# Design review: a nanobody against a Klebsiella oxytoca NUMOD4 protein

The nanobody covered a surface of the Klebsiella oxytoca NUMOD4 domain-containing protein formed by an N-terminal strand, a helix end and neighboring loops, with hydrophobic patches beside exposed backbone and acidic side chains. All structures and binding outcomes here were computed, with none measured by experiment.

Target sequence: MTDEIWLEIEGFEGRYEISNFGRVRSVGRFVNMMRRNGIIGKKWKKEKILKTHTWGAPYPGIVLLSDDMKRHRKAIHQLVAKAFLPNPMGYLIVDHIDSNSHNARVDNLRWCTAGQNIEFAYQSGNRKLGKEHHFAKLPRNESGFCQKE

Starting nanobody: EVQLVESGGGLVQPGGSLRLSCAASGVNLNLGLTGWFRQAPGKGREFVATHKWNAGGVRTNYADSVKGRFTISRDNAGNSVYLQMNSLRAEDTAVYYCLFFVRDPNNPGKIYDYWGQGTQVTVSS

Modelled complex:
């Protein structure tokens, strides 16, 4: 049984963490606050589990703020896979093993190619692929492994 | 049987250095994520550093509080992971745990986390 493990999110170190259960939290930290008398003080900002949103996508996402206060929309399953799963082949697609795109737990995720992702969706019944479907001509390659041997 | 054994903890003065080691048996550490966590008295277990293989080579990550002071590394020949801790501070006092996080080679829907028993690091005058 795996306990919840929290790791940093690349580019947001000291601000946000991602868990193997697919949750995002803001890290407890001191932040600068302008006090009423004009002196800059420090205030403790408590750690907090953040809400996720779909925004019409089939998978949950979240907005993270970088140090320059820019907003970055992130897919939860991508954050989990990037933090927890080795990716020696440099694959770009994160697939849901049980075909439930709301299940971003790390044991449900794998790195794969676009060709493997389409094949897995076809096998699961989530995407119908036929001889006349334009994706039926997508390349298949020998490096389509989603797991390291 | 997978076993992780930590060593290298001890008592050191502020500003000192220690090198922690985690020797693994029953597993190939290249197949997963390895890392170090720590737990201070009365606090939860917190992330320190991780090491994994990605495209372009090794990917290491550090908690913000230890960046520039701690270095995680691997011994390819010895199946061990290390944590070099420099410029130690009182707040680094904790039990340090080695982690190995890996997908079951025979069941792709299962991931296991293996933890060592911990090694105490105390930074005190």
């Amino acid at each position: 049984m795996t306990d919840e493990i929290w790791l940093e999110i690349e580019g947001f170190e000291g601000r946000y963490e991602i868990s193997n259960f697919g949750r995002v939290r803001s890290v407890g930290r001191f932040v600068n606050m302008m006090r009423r008398n004009g002196i800059i003080g420090k205030k403790w900002k408590k750690e907090k589990i953040l809400k996720t949103h779909t925004w019409g996508a089939p998978y949950p996402g979240i907005v993270l703020l970088s140090d320059d206060m820019k907003r970055h929309r992130k897919a939860i399953h991508q954050l989990v896979a990037k933090a927890f799963l080795p990716n020696p082949m440099g694959y770009l697609i994160v697939d849901h093993i049980d075909s439930n795109s709301h299940n971003a737990r790390v044991d449900n995720l794998r790195w794969c190619t676009a060709g493997q992702n389409i094949e897995f969706a076809y096998q699961s019944g989530n995407r119908k692929l036929g001889k006349e479907h334009h994706f039926a001509k997508l390349p298949r390659n020998e490096s389509g492994f989603c797991q390291k041997e | 049987e997978v076993q992780l054994v930590e060593s290298g903890g001890g008592l050191v003065q502020p500003g000192g250095s220690l090198r922690l080691s985690c020797a693994a048996s029953g597993v190939n550490l290249n197949l997963g994520l390895t890392g170090w966590f720590r737990q201070a008295p009365g606090k939860g277990r917190e992330f320190v550093a991780t090491h994994k293989w990605n495209a372009g080579g090794v990917r290491t990550n550090y908690a913000d509080s230890v960046k520039g002071r701690f270095t995680i590394s691997r011994d390819n020949a010895g199946n061990s992971v290390y944590l070099q801790m420099n410029s130690l501070r009182a707040e680094d006092t904790a039990v340090y745990y080695c982690l190995f996080f890996v997908r079951d080679p025979n069941n792709p829907g299962k991931i296991y986390d293996y933890w060592g028993q911990g090694t105490q690091v105390t930074v005190s005058s």

Numbering runs sequentially along each chain, without an antibody scheme.

## 1. Trp53 to Arg and Asn54 to Glu

Mutating Trp53 to Arg and Asn54 to Glu in CDR2 gave a large predicted loss against the starting design. Both original residues had hydrogen-bonded to the backbone of target Asn87. The mutant had no reliable pose, leaving the cause unclear.

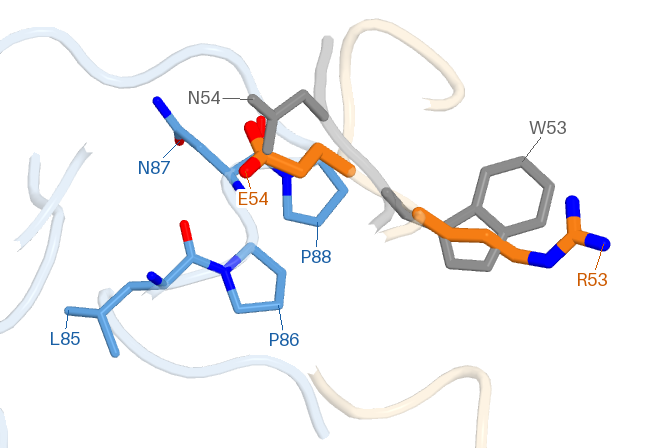
Arg53 and Glu54 laid onto the earlier pose near target Pro86, Asn87 and Pro88, with old side chains gray, new ones orange and target residues blue. Each close-up shows one of several predicted models, with close polar atoms joined by dashes; the discussion ignores those that don't recur across predictions.

## 2. Ala55 to Thr and Pro108 to Asn

With Ala55 to Thr in CDR2 and Pro108 to Asn in CDR3, computed binding went down sharply. Thr55 added hydrogen bonds to the target backbone at Asn87 and Gly90, but binder Asn54 stopped packing against Asn87, and Asn108 lost proline's faint contacts. Removing proline may have loosened CDR3, though neither mutation was isolated.

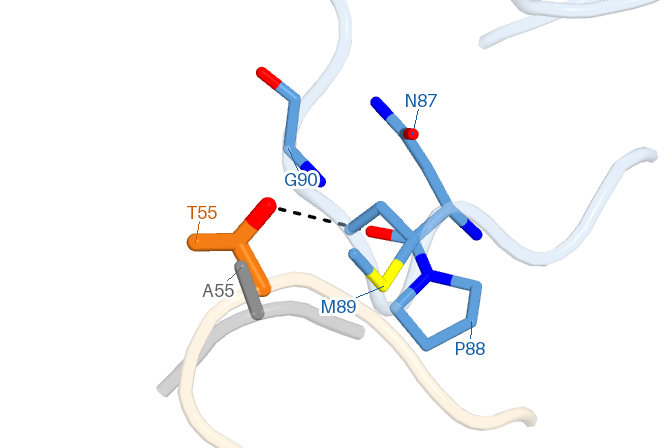
Ala55 to Thr beside target Asn87 through Gly90.

## 3. Leu33 to Lys and Phe101 to Tyr

Leu33 to Lys in CDR1, with Phe101 to Tyr in CDR3, was predicted to be very harmful. Both original side chains had rested against target Phe84, and Phe101 also against Ile5 and Val106. No dependable pose emerged; burying a charge and a hydroxyl there was plausibly costly.

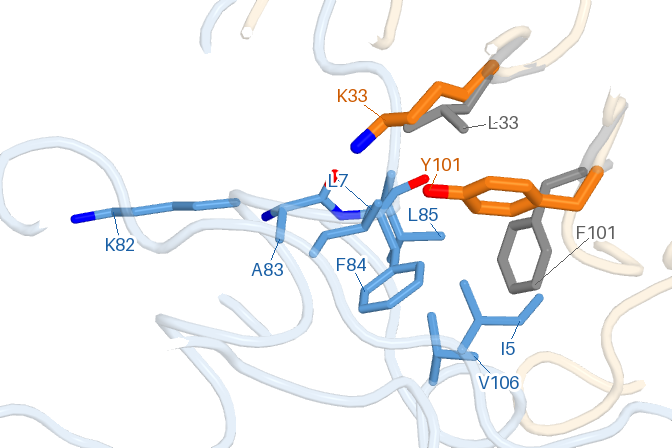
Lys33 and Tyr101 laid onto the earlier pose near target Ile5, Phe84 and Val106.

## 4. Asp113 to Thr

Asp113 to Thr in CDR3 gave a predicted gain. The position lost its hydrogen bond and packing with target Thr2 but still met Ile5. An uncharged side chain probably suited that hydrophobic neighbor better than a carboxylate. This mutant became the best design so far.

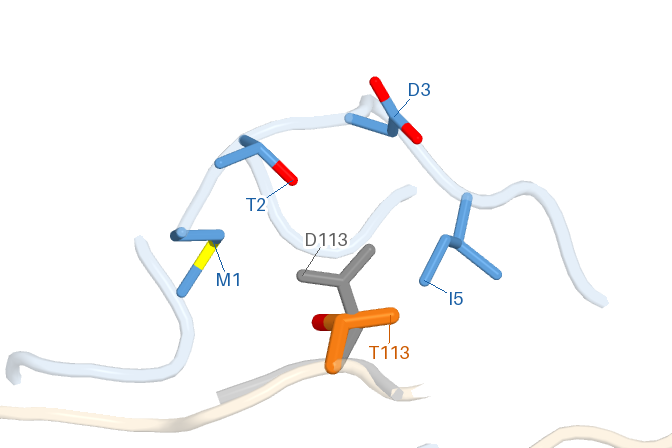
Asp113 to Thr beside target Thr2 and Ile5.

## 5. Thr50 to Asn and Thr113 to Val

Predicted binding was weaker after Thr50 to Asn in CDR2 and Thr113 to Val. Val113 reached target Thr2 as well as Ile5, but Asn50 only grazed Leu7, where threonine had packed, and binder Ile111 lost target Val106. Poorer coverage of Leu7 may have contributed.

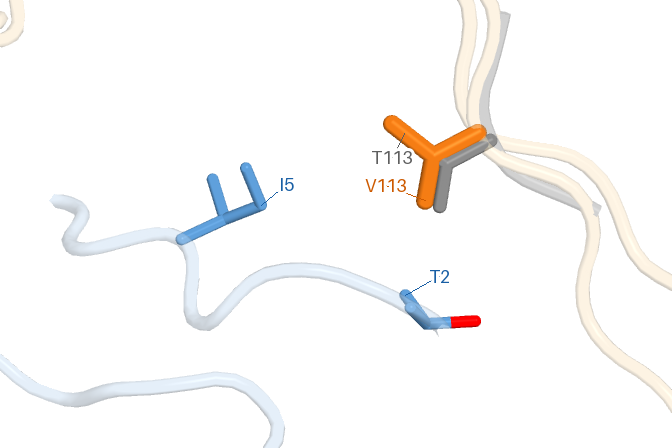
Thr113 to Val beside target Thr2 and Ile5.

## 6. Lys52 to Tyr

Lys52 to Tyr in CDR2 was computed to be unfavorable. Tyrosine preserved the hydrogen bond to the target's Lys82 backbone and the contact with Pro86, but lost Leu85. Lysine's flexible chain and amine probably fitted this helix end better than a rigid ring.

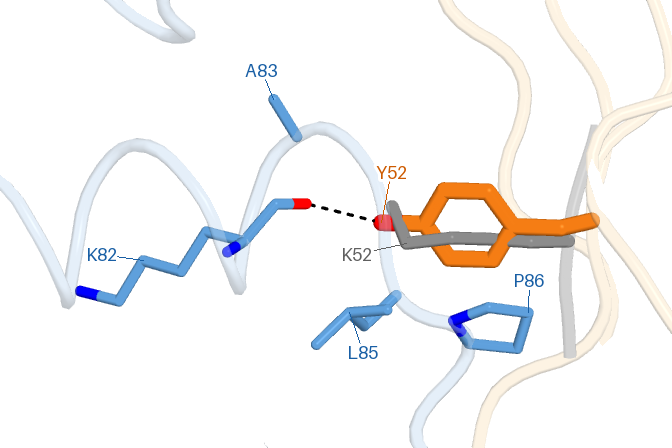
Lys52 to Tyr beside target Lys82, Leu85 and Pro86.

## 7. Leu99 to Gln and Ile111 to Leu

Two CDR3 mutations, Leu99 to Gln and Ile111 to Leu, brought a large predicted loss. Leu99 had only brushed target Ile5, while Ile111 had lain against Val106 and Asp107. The mutant's placement was uncertain, so either added polarity or altered branching could have been responsible.

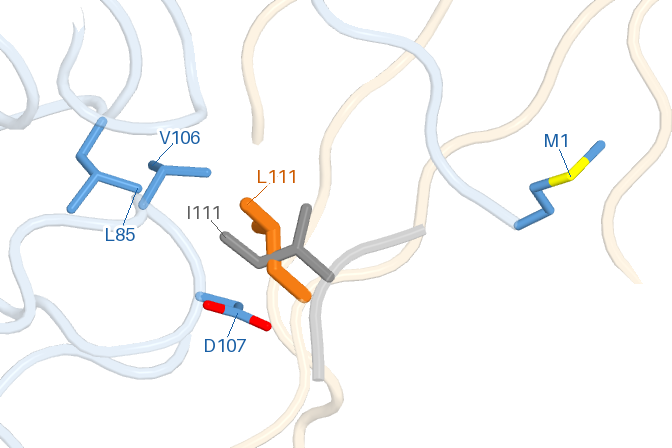
Ile111 to Leu near target Leu85, Val106 and Asp107.

## 8. Thr50 to Leu and Asn54 to Glu

Combining Thr50 to Leu with Asn54 to Glu made predicted binding much weaker. Leu50 still met target Leu7, but Glu54 lost asparagine's hydrogen bond to Asn87. Binder Lys67 lost its salt bridge to target Glu13, and binder Asp64 sat near the like-charged target Glu8. The bulkier residue at 50 may have shifted the framework.

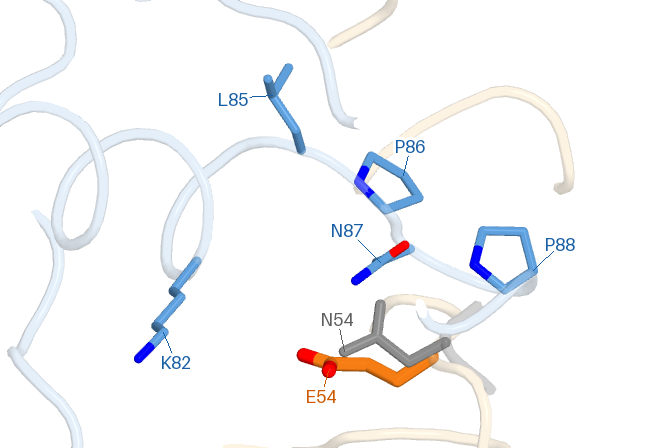
Asn54 to Glu near target Lys82, Asn87 and Pro88.

## 9. Pro108 to Ile

Pro108 to Ile was predicted to be harmless but brought no gain. Isoleucine settled against target Ile97 and Arg110, where proline had only skimmed Ile97 and Asp107. Extra packing at this edge apparently mattered little, and the mutation was not kept.

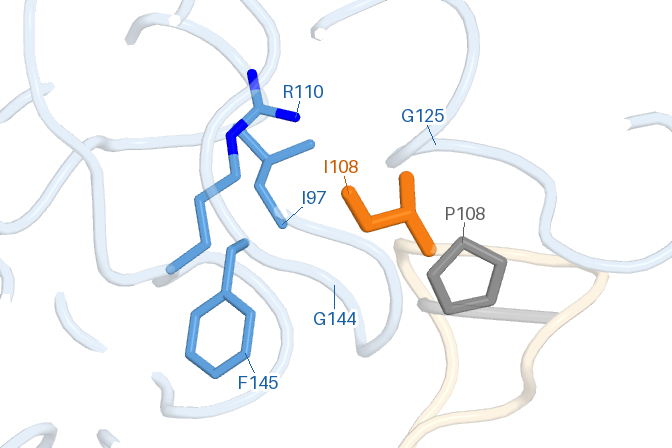
Pro108 to Ile near target Ile97 and Arg110.

## 10. Thr50 to His

Computed binding went down with Thr50 to His. Histidine still contacted target Leu7, and binder Arg103 gained a hydrogen bond to the target's Val106 backbone. At target Ile5, binder Leu99 gained contact while Trp115 lost it. Like Asn and Leu, histidine is larger than threonine, suggesting limited room.

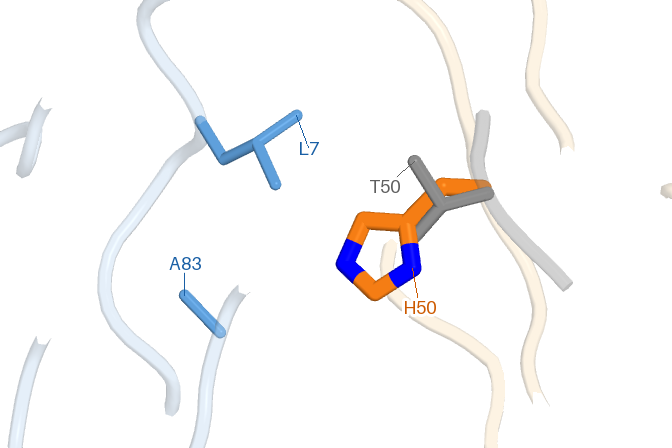
Thr50 to His beside target Leu7 and Ala83.

## 11. Trp53 to Arg and Asn54 to Glu, with Thr113

Trp53 to Arg and Asn54 to Glu, now made alongside Thr113, were computed to be favorable. Arg53 retained the backbone hydrogen bond to target Asn87 and added packing against Pro88, while Glu54 touched both only lightly. Charged side chains may suit this exposed loop, but the contacts did not explain the reversal from mutant 1. This became the best design so far.

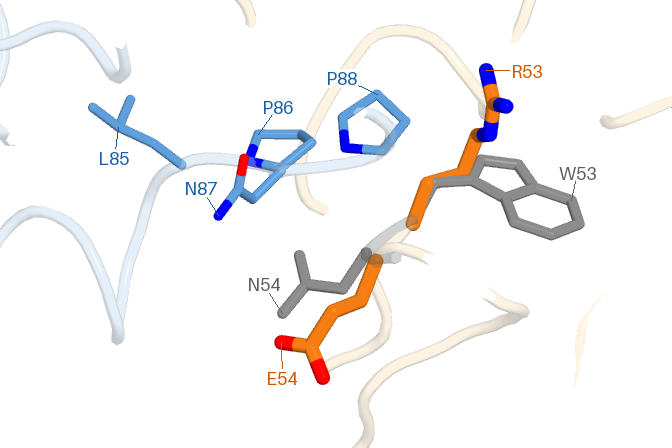
Trp53 to Arg and Asn54 to Glu beside target Leu85 through Pro88.

## 12. Glu54 to Thr

Glu54 to Thr produced a predicted loss. Both residues merely grazed target Asn87 and Pro88, so local contacts offered no explanation. Farther away, binder Asn61 lost its hydrogen bond to the target's Glu8 backbone, and binder Asp64 and Phe101 lost target Glu13 and Asn20, respectively.

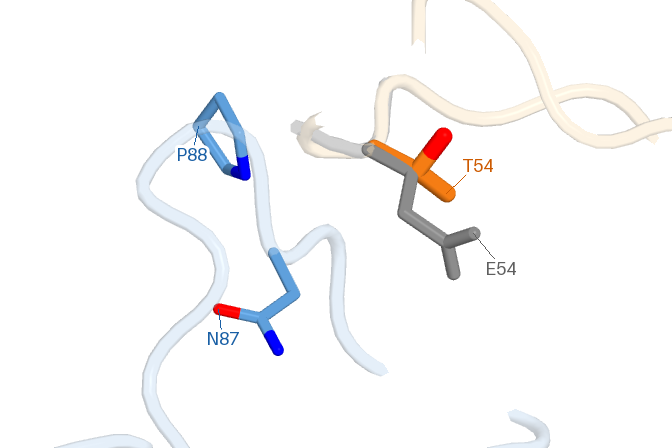
Glu54 to Thr beside target Asn87 and Pro88.

## 13. Arg53 to Pro and Phe101 to Leu

Arg53 to Pro with Phe101 to Leu left computed binding about level. Pro53 held the backbone bond to target Asn87 and met Pro86 and Pro88. Leu101 retained only target Phe84, but binder Leu99 and Thr113 picked up Ile5, perhaps compensating for the missing ring. Neither mutation was carried forward.

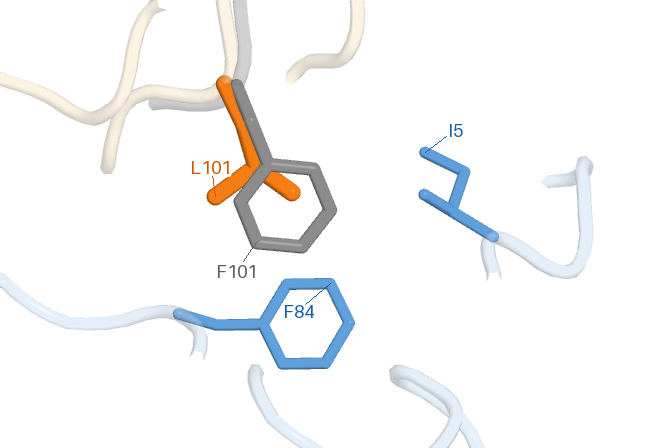
Phe101 to Leu near target Ile5 and Phe84, with the old binder laid onto the new pose.

## 14. Gly109 to His

Gly109 to His in CDR3 was predicted to be neutral. Glycine had scarcely reached target Asp107, whereas histidine leaned on Ile97. As with mutant 9, reaching Ile97 seemed to add little, and glycine stayed.

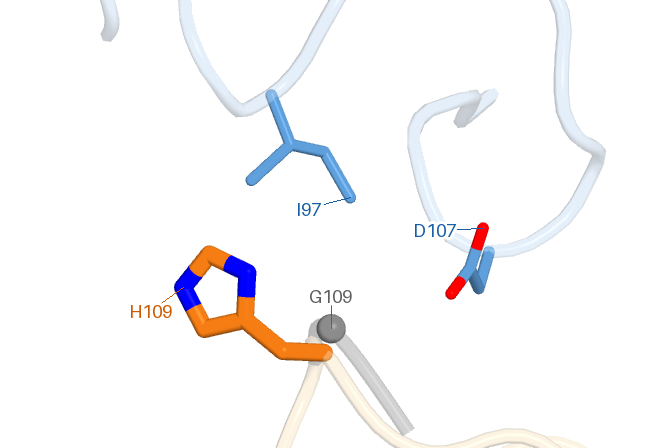
Gly109 to His near target Ile97 and Asp107.

## 15. Arg53 to Tyr and Ile111 to Tyr

A large predicted loss followed Arg53 to Tyr and Ile111 to Tyr. Tyr53 kept the backbone bond to target Asn87 but lost Pro88. Tyr111 added target Leu85 to isoleucine's contacts, while binder Phe101 lost target Ile5 and Asn20, suggesting that the new ring crowded CDR3.

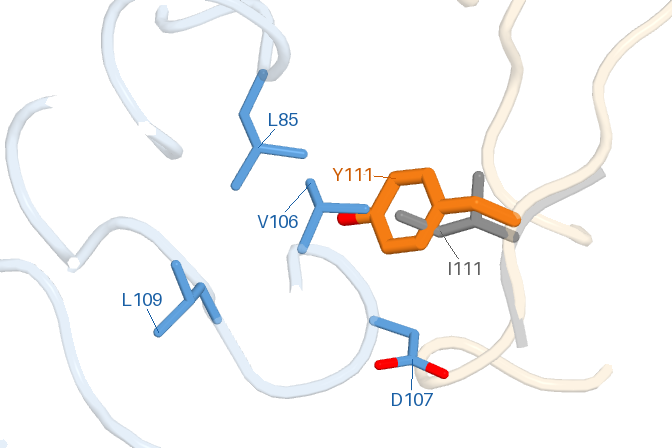
Ile111 to Tyr near target Leu85, Val106 and Asp107.

## 16. Lys52 to Asp and Phe101 to Val

Lys52 to Asp together with Phe101 to Val was computed to be strongly unfavorable. No trustworthy pose was found. Aspartate cannot donate lysine's hydrogen bond to the target backbone, and valine would cover less of the patch around target Phe84; either could have mattered.

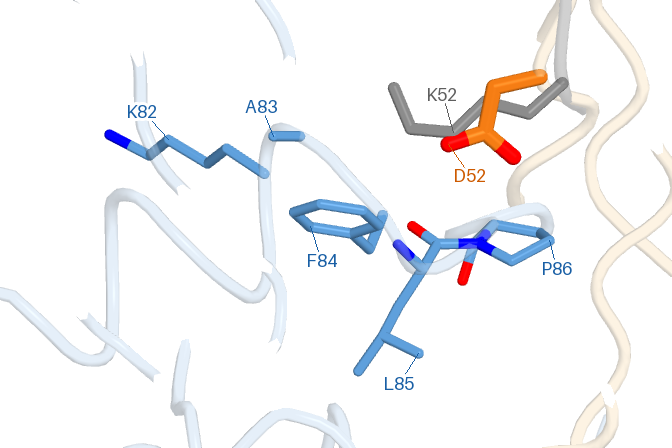
Lys52 to Asp laid onto the earlier pose near target Lys82 through Pro86.

## What this target wants

The best design was mutant 11, carrying Arg53, Glu54 and Thr113. It had a confidently modelled interface and much stronger predicted binding than the start.

Final nanobody: EVQLVESGGGLVQPGGSLRLSCAASGVNLNLGLTGWFRQAPGKGREFVATHKREAGGVRTNYADSVKGRFTISRDNAGNSVYLQMNSLRAEDTAVYYCLFFVRDPNNPGKIYTYWGQGTQVTVSS

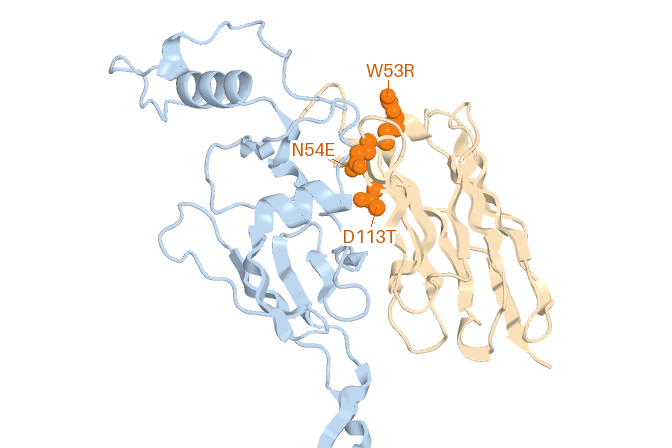
The final complex, with the target pale blue, the binder pale orange and side chains that differ from the start as orange spheres.

The predictions favored hydrophobic cover for target Ile5, Leu7, Phe84 and Val106, supplied by binder Leu33, Phe37, Phe47, Phe101, Ile111 and Trp115. They also favored a compact Thr50 and an uncharged Thr113, although the latter made no firm contact in the final model.

In CDR2, the preferred arrangement had Lys52 hydrogen-bonding to the target's Lys82 backbone, the backbones of Arg53 and Ala55 pairing with target Asn87, and Glu rather than Thr at 54. Binder Arg59 and Lys67 supplied positive partners for target Glu10 and Glu13, while Arg103 bonded to the target's Leu109 backbone; these were never mutated.

The predictions argued against larger residues at binder position 50 and against replacing Lys52. Evidence against polar residues at 33, 99 and 101, or changes at 111, came only from paired mutations. Extra packing against target Ile97 brought no predicted benefit.